The target is an HTH arsR-type domain-containing protein from Actinomycetes.

Target sequence: MADDLFKALADPTRRRILDELVERNGQTLFEICARLTTKHGLGLSRQAISQHLAVLEAAGLVHTRRQGRCKFHDLDTEPLEHIVTRWLRPEAPESTP

Starting nanobody, numbered sequentially along the chain: EVQLVESGGRLVRTGGSLRLSCAASGFTNGILGMGWFRQAPGKEREVVAAITWKIGTTWHADFVKGRFTISRDNAKNTVYLQMNSLKPEDTAVYYCAALSLRSLLGGVFEFNYWGQGTQVTVSS

This is the structural model for those sequences.
Amino acid sequence: MADDLFKALADPTRRRILDELVERNGQTLFEICARLTTKHGLGLSRQAISQHLAVLEAAGLVHTRRQGRCKFHDLDTEPLEHIVTRWLRPEAPESTP
Amino acid sequence: EVQLVESGGRLVRTGGSLRLSCAASGFTNGILGMGWFRQAPGKEREVVAAITWKIGTTWHADFVKGRFTISRDNAKNTVYLQMNSLKPEDTAVYYCAALSLRSLLGGVFEFNYWGQGTQVTVSS
């Protein structure tokens, strides 16, 4: 739902998490926490970041996969493409796959 | 950052065909869409075609509809413009552009990465 998507994007920390995944996709919670601390000085707990990731996952912007004992978080931009089609060209699209 | 490199522009005769390519590199997993623009001397830059990156929804400007086709190859991070039935008025510098999530998150809702351009010249 578009409303859930915009709510997910409203939080500055969630936007930084998404930006981090643009830079380096497929990260564990530990890696995301470490990189946010290093790059932005964010002292948020692992639990706080995990809750943000859960909101992003519920909005469809993050998907998780397990590999061994690690859980990796992958960025998925597809939900945003339905919205930004108007900005690319607001007239009707010519095709849909 | 995203870097875009166009190729394939050259001199062709009226009625000819040409395929332009645009390779993306850098932080490409945030790309939401790509497009082709053109600018003829003394004219404003205009959108030619656009495509959404994962879904692949396309749009073509009316002045090229039926003659030009945008497509992409996600495995190669490349977008193409197939140009058929070329006319002298298609003569322009053609630019590749991208809209990224990173820019959208920064409040920019327009194409914000641009290539250097490739010249297409159509002779009579």
């Amino acid at each position: 739902m578009a409303d859930d998507l915009f709510k997910a994007l409203a939080d500055p920390t969630r936007r930084r998490i998404l930006d981090e995944l643009v830079e380096r996709n497929g990260q564990t919670l530990f890696e995301i926490c470490a990189r946010l601390t290093t790059k932005h000085g964010l002292g948020l707990s692992r639990q706080a970041i995990s809750q943000h990731l859960a909101v992003l996952e519920a909005a469809g912007l993050v998907h998780t996969r397990r590999q061994g004992r690690c859980k990796f978080h992958d960025l998925d931009t597809e939900p945003l493409e339905h919205i930004v089609t108007r900005w690319l060209r607001p007239e009707a699209p010519e095709s849909t796959p | 950052e995203v870097q875009l490199v166009e190729s394939g522009g050259r001199l062709v005769r009226t009625g000819g065909s040409l395929r332009l390519s645009c390779a993306a590199s850098g932080f490409t997993n945030g790309i939401l869409g790509m497009g082709w623009f053109r600018q003829a001397p003394g004219k404003e830059r205009e959108v030619v075609a656009a495509i959404t990156w994962k879904i692949g929804t396309t749009w073509h400007a009316d002045f090229v509809k039926g003659r030009f086709t945008i497509s992409r190859d996600n495995a190669k991070n490349t977008v193409y413009l197939q140009m058929n039935s070329l006319k002298p008025e298609d003569t322009a510098v053609y630019y590749c552009a991208a809209l990224s999530l990173r820019s959208l998150l920064g409040g920019v809702f327009e194409f914000n990465y641009w290539g250097q351009g490739t010249q297409v010249t159509v002779s009579s």

All structures and outcomes here are computed predictions, plausible but untested by experiment.

The first design is W53->T/T57->I, both in CDR2. In the starting nanobody, our initial template, W53 hydrogen-bonds through its backbone to target E81, and T57 only grazes target T96. Predicted binding is about the same, so the template stays. T53 keeps the hydrogen bond, as expected of a main-chain interaction, and I57 rests against target T85. Small gains and losses elsewhere may cancel out.

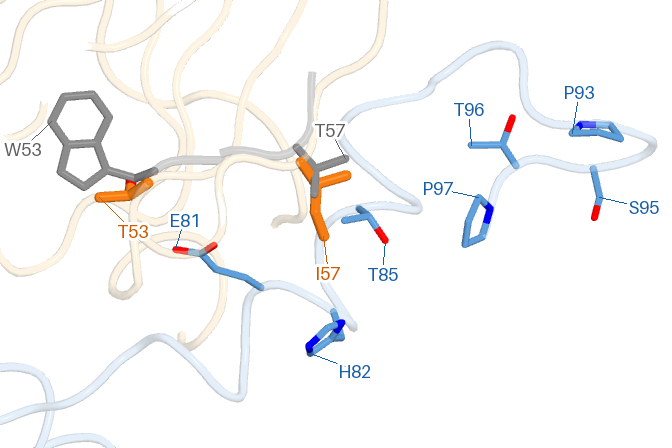
W53->T/T57->I near target E81, T85 and T96, with old side chains in gray, new ones in orange and target residues in blue. The close-ups each come from a single predicted structure, whose polar contacts are dashed; some don't hold up in repeat predictions, and the text doesn't count them.

Next comes F27->Y/F109->P. F27, in CDR1, lies against target E23, and F109, in CDR3, against target W87. This design is a better predicted binder and becomes the template. Y27 and P109 keep the same partners, so the contacts do not explain the gain. A hydroxyl may suit the acidic neighbor, or proline may stiffen the loop, but neither mutation can be credited alone.

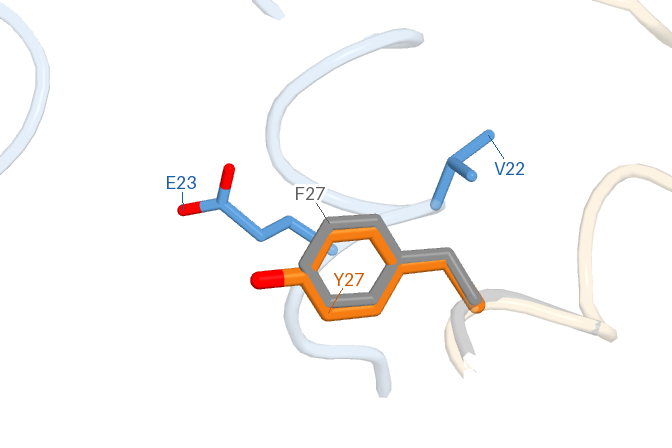
F27->Y beside target V22 and E23.

In CDR2, T52->K/G56->V replaces a threonine touching target E81 and L88 and a glycine with no lasting contact. The result is a poorer predicted binder and is dropped. K52 adds hydrogen bonds to target T85 and the E81 backbone, while V56 finds no partner. The contacts look richer, so the cost may lie in partly burying a charge or losing the glycine's backbone freedom.

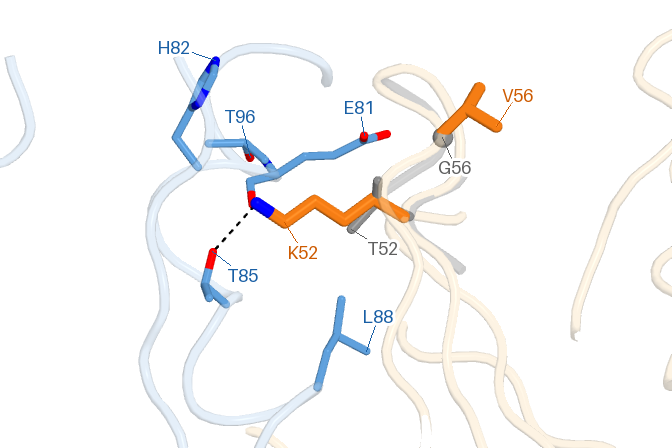
T52->K/G56->V with target E81, T85 and L88.

R102->G removes a CDR3 arginine that forms a salt bridge with target D19. Predicted binding hardly changes, and the template keeps its arginine. G102 only brushes D19, which suggests the bridge is worth little, as is common for ion pairs that compete with water.

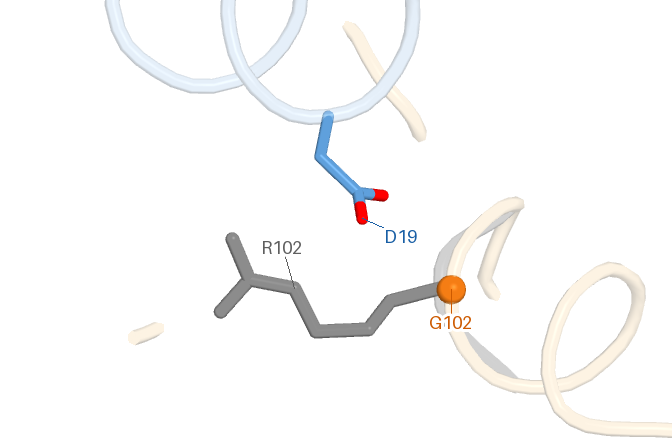
R102->G opposite target D19.

W53->Y returns to the CDR2 tryptophan whose backbone bonds to target E81. The design is an equivalent predicted binder and is not adopted. Y53 makes the same bond, just as threonine does, so this position appears to contribute mainly through its main chain.

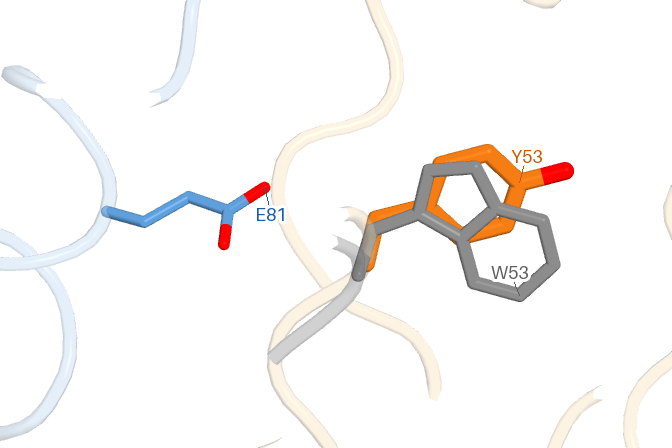
W53->Y next to target E81.

In CDR3, L99->F/G106->L changes a leucine that contacts target L88 and a glycine without a regular target partner. We get a better predicted binder, and both mutations enter the template. F99 spans target V84, W87 and L88, and binder L104 now reaches W87 too, while L106 stays off the target. The ring plausibly covers this hydrophobic helix face more fully, although L106 could also affect the loop's shape.

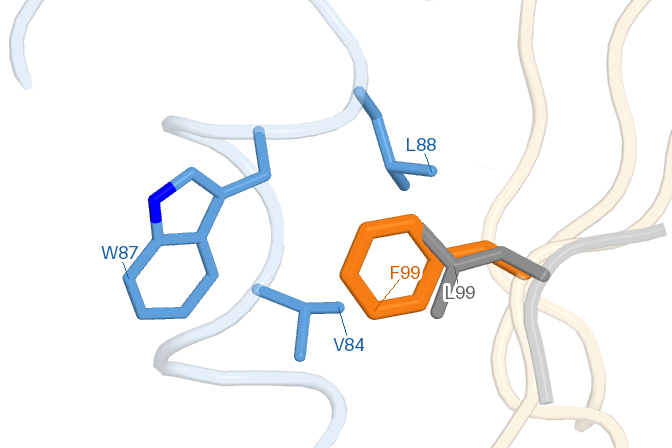
L99->F with target V84, W87 and L88.

Y27->N/L32->H alters CDR1, where Y27 leans on target V22 and E23, and L32 sits among target T77, L80 and V84. It is a far poorer predicted binder and is discarded. The nanobody cannot be placed reliably, so there are no new contacts to read. A polar histidine on that largely nonpolar surface is a reasonable suspect, but the loss of the ring at 27 may contribute.

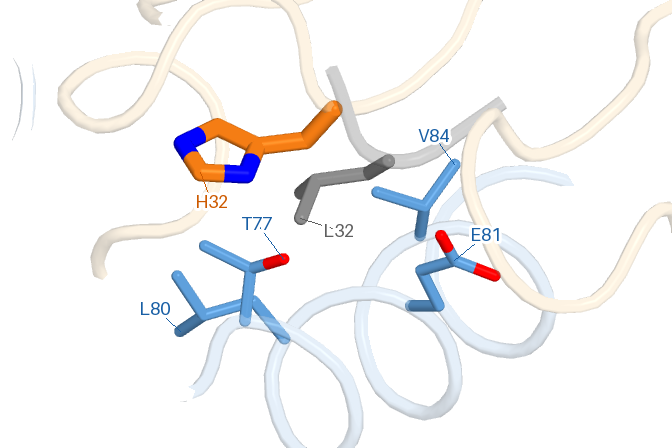
L32->H among target T77, L80, E81 and V84.

With R102->E/P109->R we change two CDR3 residues: R102, now only skimming target D19, and P109, which rests on target W87. Predicted binding is poorer, and the template stands. E102 has no stable contact, and R109 still meets W87, but binder F99 loses target L88 and binder L104 loses target V84. Repulsion from D19, or a long charged side chain beside W87, could be shifting the loop.

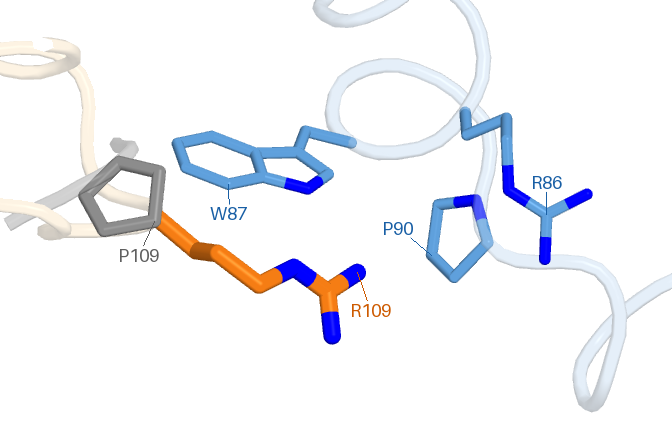
P109->R near target R86, W87 and P90.

L104->Y acts alone on the CDR3 leucine nestled against target L80, V84 and W87. This is a far poorer predicted binder, so leucine stays. Y104 retains V84 and W87 but loses L80. Most likely the long, hydroxyl-tipped ring cannot settle into a space that suits a compact aliphatic side chain.

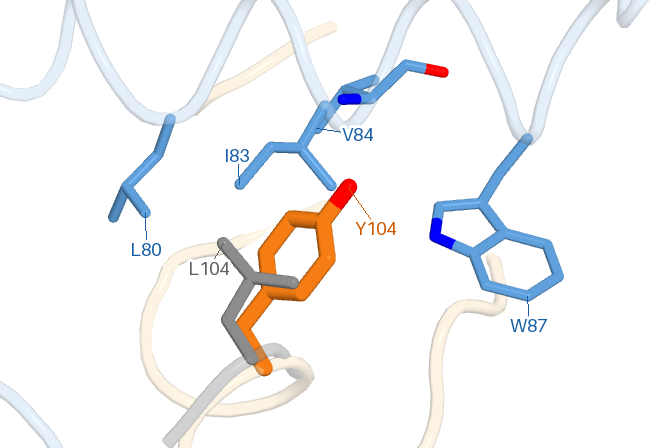
L104->Y with target L80, I83, V84 and W87.

Y27->F/P109->F restores two starting residues, replacing the tyrosine on target V22 and E23 and the proline on target W87. Predicted binding is level with the template, which keeps Y27 and P109. F27 touches E23 but not V22, and F109 holds W87. The pair's earlier advantage is not evident here, perhaps because it matters less once F99 and L106 are present.

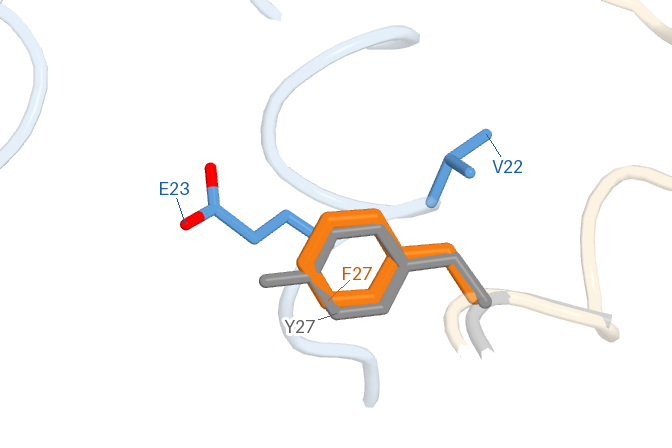
Y27->F beside target V22 and E23.

L104->A/P109->F shortens the leucine that meets target L80, V84 and W87, and again exchanges the proline on W87. The design is a much poorer predicted binder and is set aside. F109 keeps W87, but A104 no longer engages the target, and new contacts elsewhere, such as binder L105 with target L9, do not compensate. Since F109 is tolerated in the previous design, the likelier cause is the hydrophobic space that alanine leaves empty.

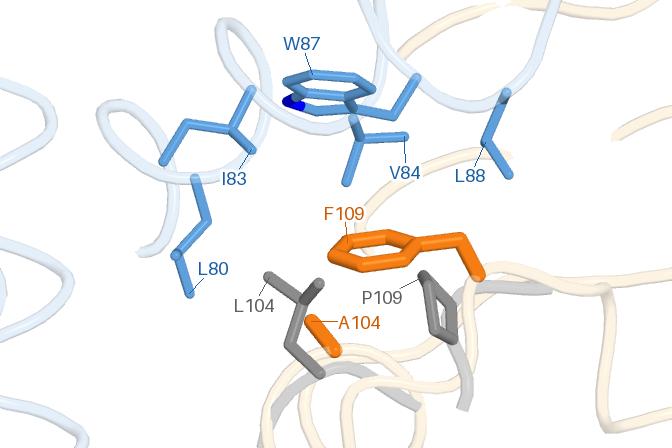
L104->A/P109->F with target L80, V84, W87 and L88.

T52->V/F99->V puts valines in place of the CDR2 threonine on target E81 and the CDR3 phenylalanine on target V84, W87 and L88. Predicted binding is far poorer, and neither is kept. V52 touches E81 and L88, V99 reaches only L88, and the backbone bond from binder W53 to E81 disappears. Uncovering the helix and disturbing CDR2 could each be costly, and this design cannot separate them.

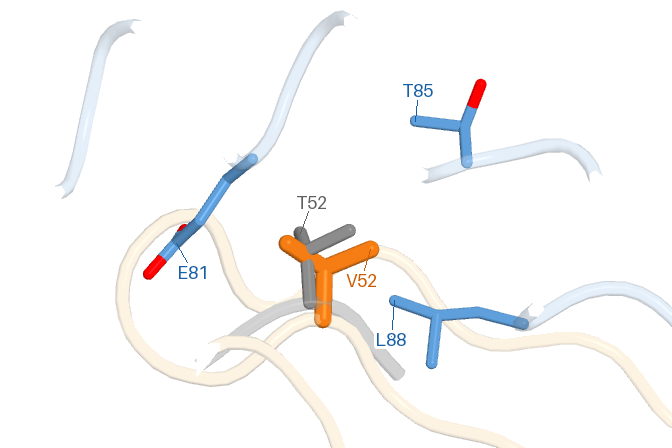
T52->V near target E81, T85 and L88.

G33->A adds a methyl group to a CDR1 glycine that lies just within reach of target L88. It gives a better predicted binder and becomes the template. A33 now packs against L88, and with no other mutation present, the gain belongs to it. The methyl probably fills a small hydrophobic gap and may also steady the backbone.

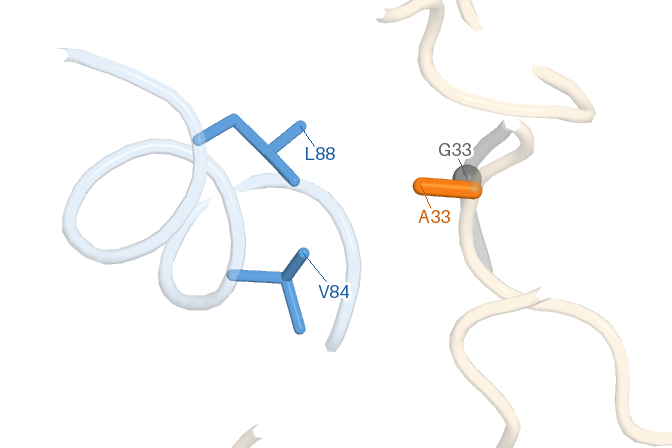
G33->A beside target V84 and L88.

L104->I swaps the leucine on target L80, V84 and W87 for its isomer. The two are comparable predicted binders, and the template is unchanged. I104 keeps steady contact only with W87, so losing L80 cannot by itself explain the tyrosine result. Taking alanine, tyrosine and isoleucine together, a medium-sized aliphatic side chain seems to matter more than any particular contact.

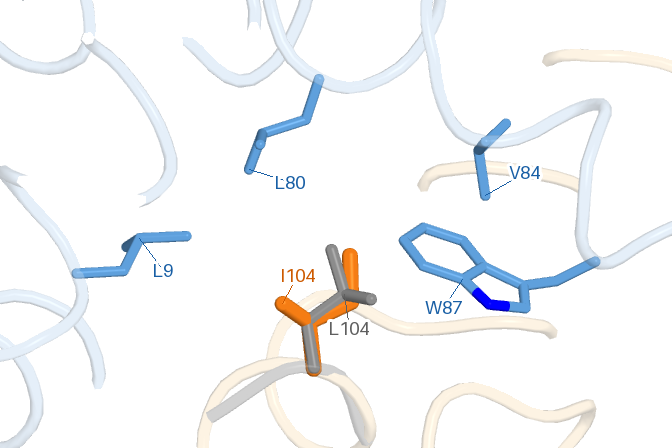
L104->I with target L9, L80, V84 and W87.

Y27->F/F99->L reverts the tyrosine on target E23 and the phenylalanine that, in this template, lies on target V84 and W87. The outcome is a far poorer predicted binder, which is not carried forward. F27 keeps E23, but L99 holds only V84. Binder A33 also loses target L88, and binder W59 loses target P90. Because F27 is tolerated in an earlier pairing, suspicion falls mainly on the loss of the ring at 99.

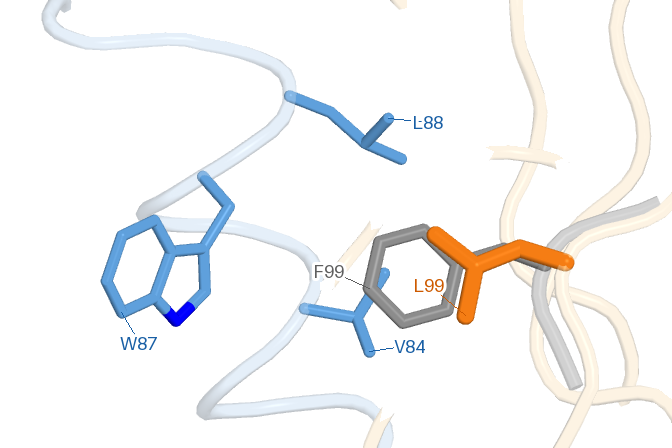
F99->L with target V84, W87 and L88.

Back in CDR1, Y27->G/L32->I strips off the side chain touching target E23 and reshapes the one on target T77, L80 and V84. This is a poorer predicted binder, so the template holds. I32 keeps those partners and adds target E81, while G27 merely brushes target V22 and binder K54 stops packing against E81. The missing ring or a looser loop may be responsible, though an effect of isoleucine's branching cannot be excluded.

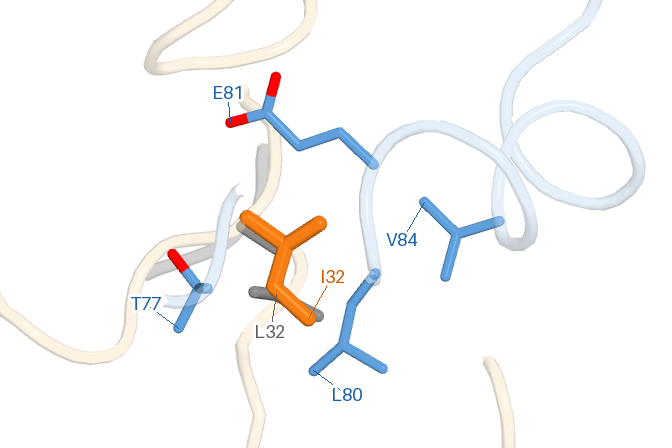
L32->I among target T77, L80, E81 and V84.

F99->W enlarges the CDR3 ring resting on target V84 and W87. Predicted binding is far poorer, and phenylalanine is retained. W99 touches both and target L88 as well, while binder W59 loses target P90. The contacts alone hardly explain so large a drop, but the indole may be too bulky for the surrounding interface to seat properly.

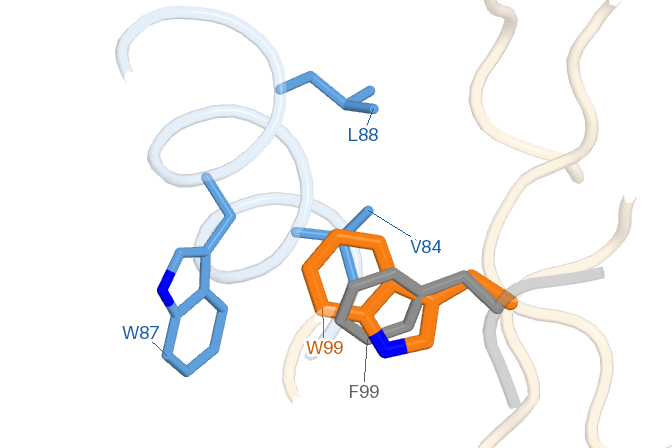
F99->W with target V84, W87 and L88.

The best design overall is the template carrying F27->Y/G33->A/L99->F/G106->L/F109->P. It is a far better predicted binder than the start, and its interface is modelled with moderate confidence.

Final sequence: EVQLVESGGRLVRTGGSLRLSCAASGYTNGILAMGWFRQAPGKEREVVAAITWKIGTTWHADFVKGRFTISRDNAKNTVYLQMNSLKPEDTAVYYCAAFSLRSLLLGVPEFNYWGQGTQVTVSS

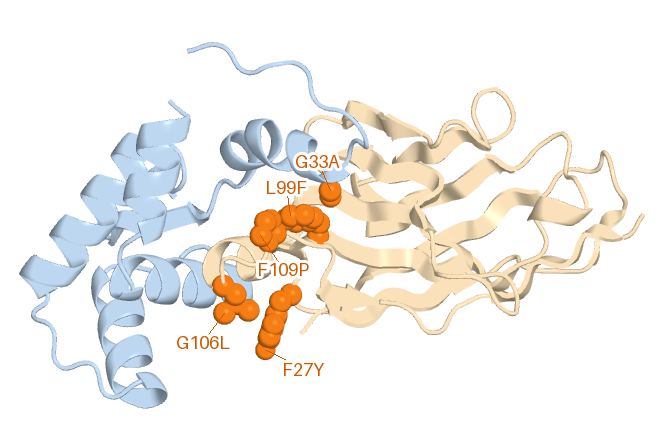
The whole final complex, with the target in pale blue, the binder in pale orange and side chains that differ from the start as orange spheres.

The predictions favor closely fitted hydrophobic cover of the target's helical face at L80, V84, W87 and L88. On the binder, that means phenylalanine at 99, leucine or isoleucine at 104, alanine at 33 and leucine at 32, with A50, P109 and F111 completing the patch. Beside it, the final model has the backbone of binder residues 53 to 55 hydrogen-bonded to target E81, and binder K54 paired with target D76. An aromatic residue at binder position 27, against target E23, looks worth keeping, whereas the side chain at 53 and the salt bridge from 102 appear to matter little.

The predictions chiefly disfavor a mismatch in size: tryptophan at binder position 99, tyrosine at 104, and probably smaller residues at either. They also argue against lysine at 52, histidine at 32, and glutamate at 102 with arginine at 109, though that evidence comes only from paired mutations.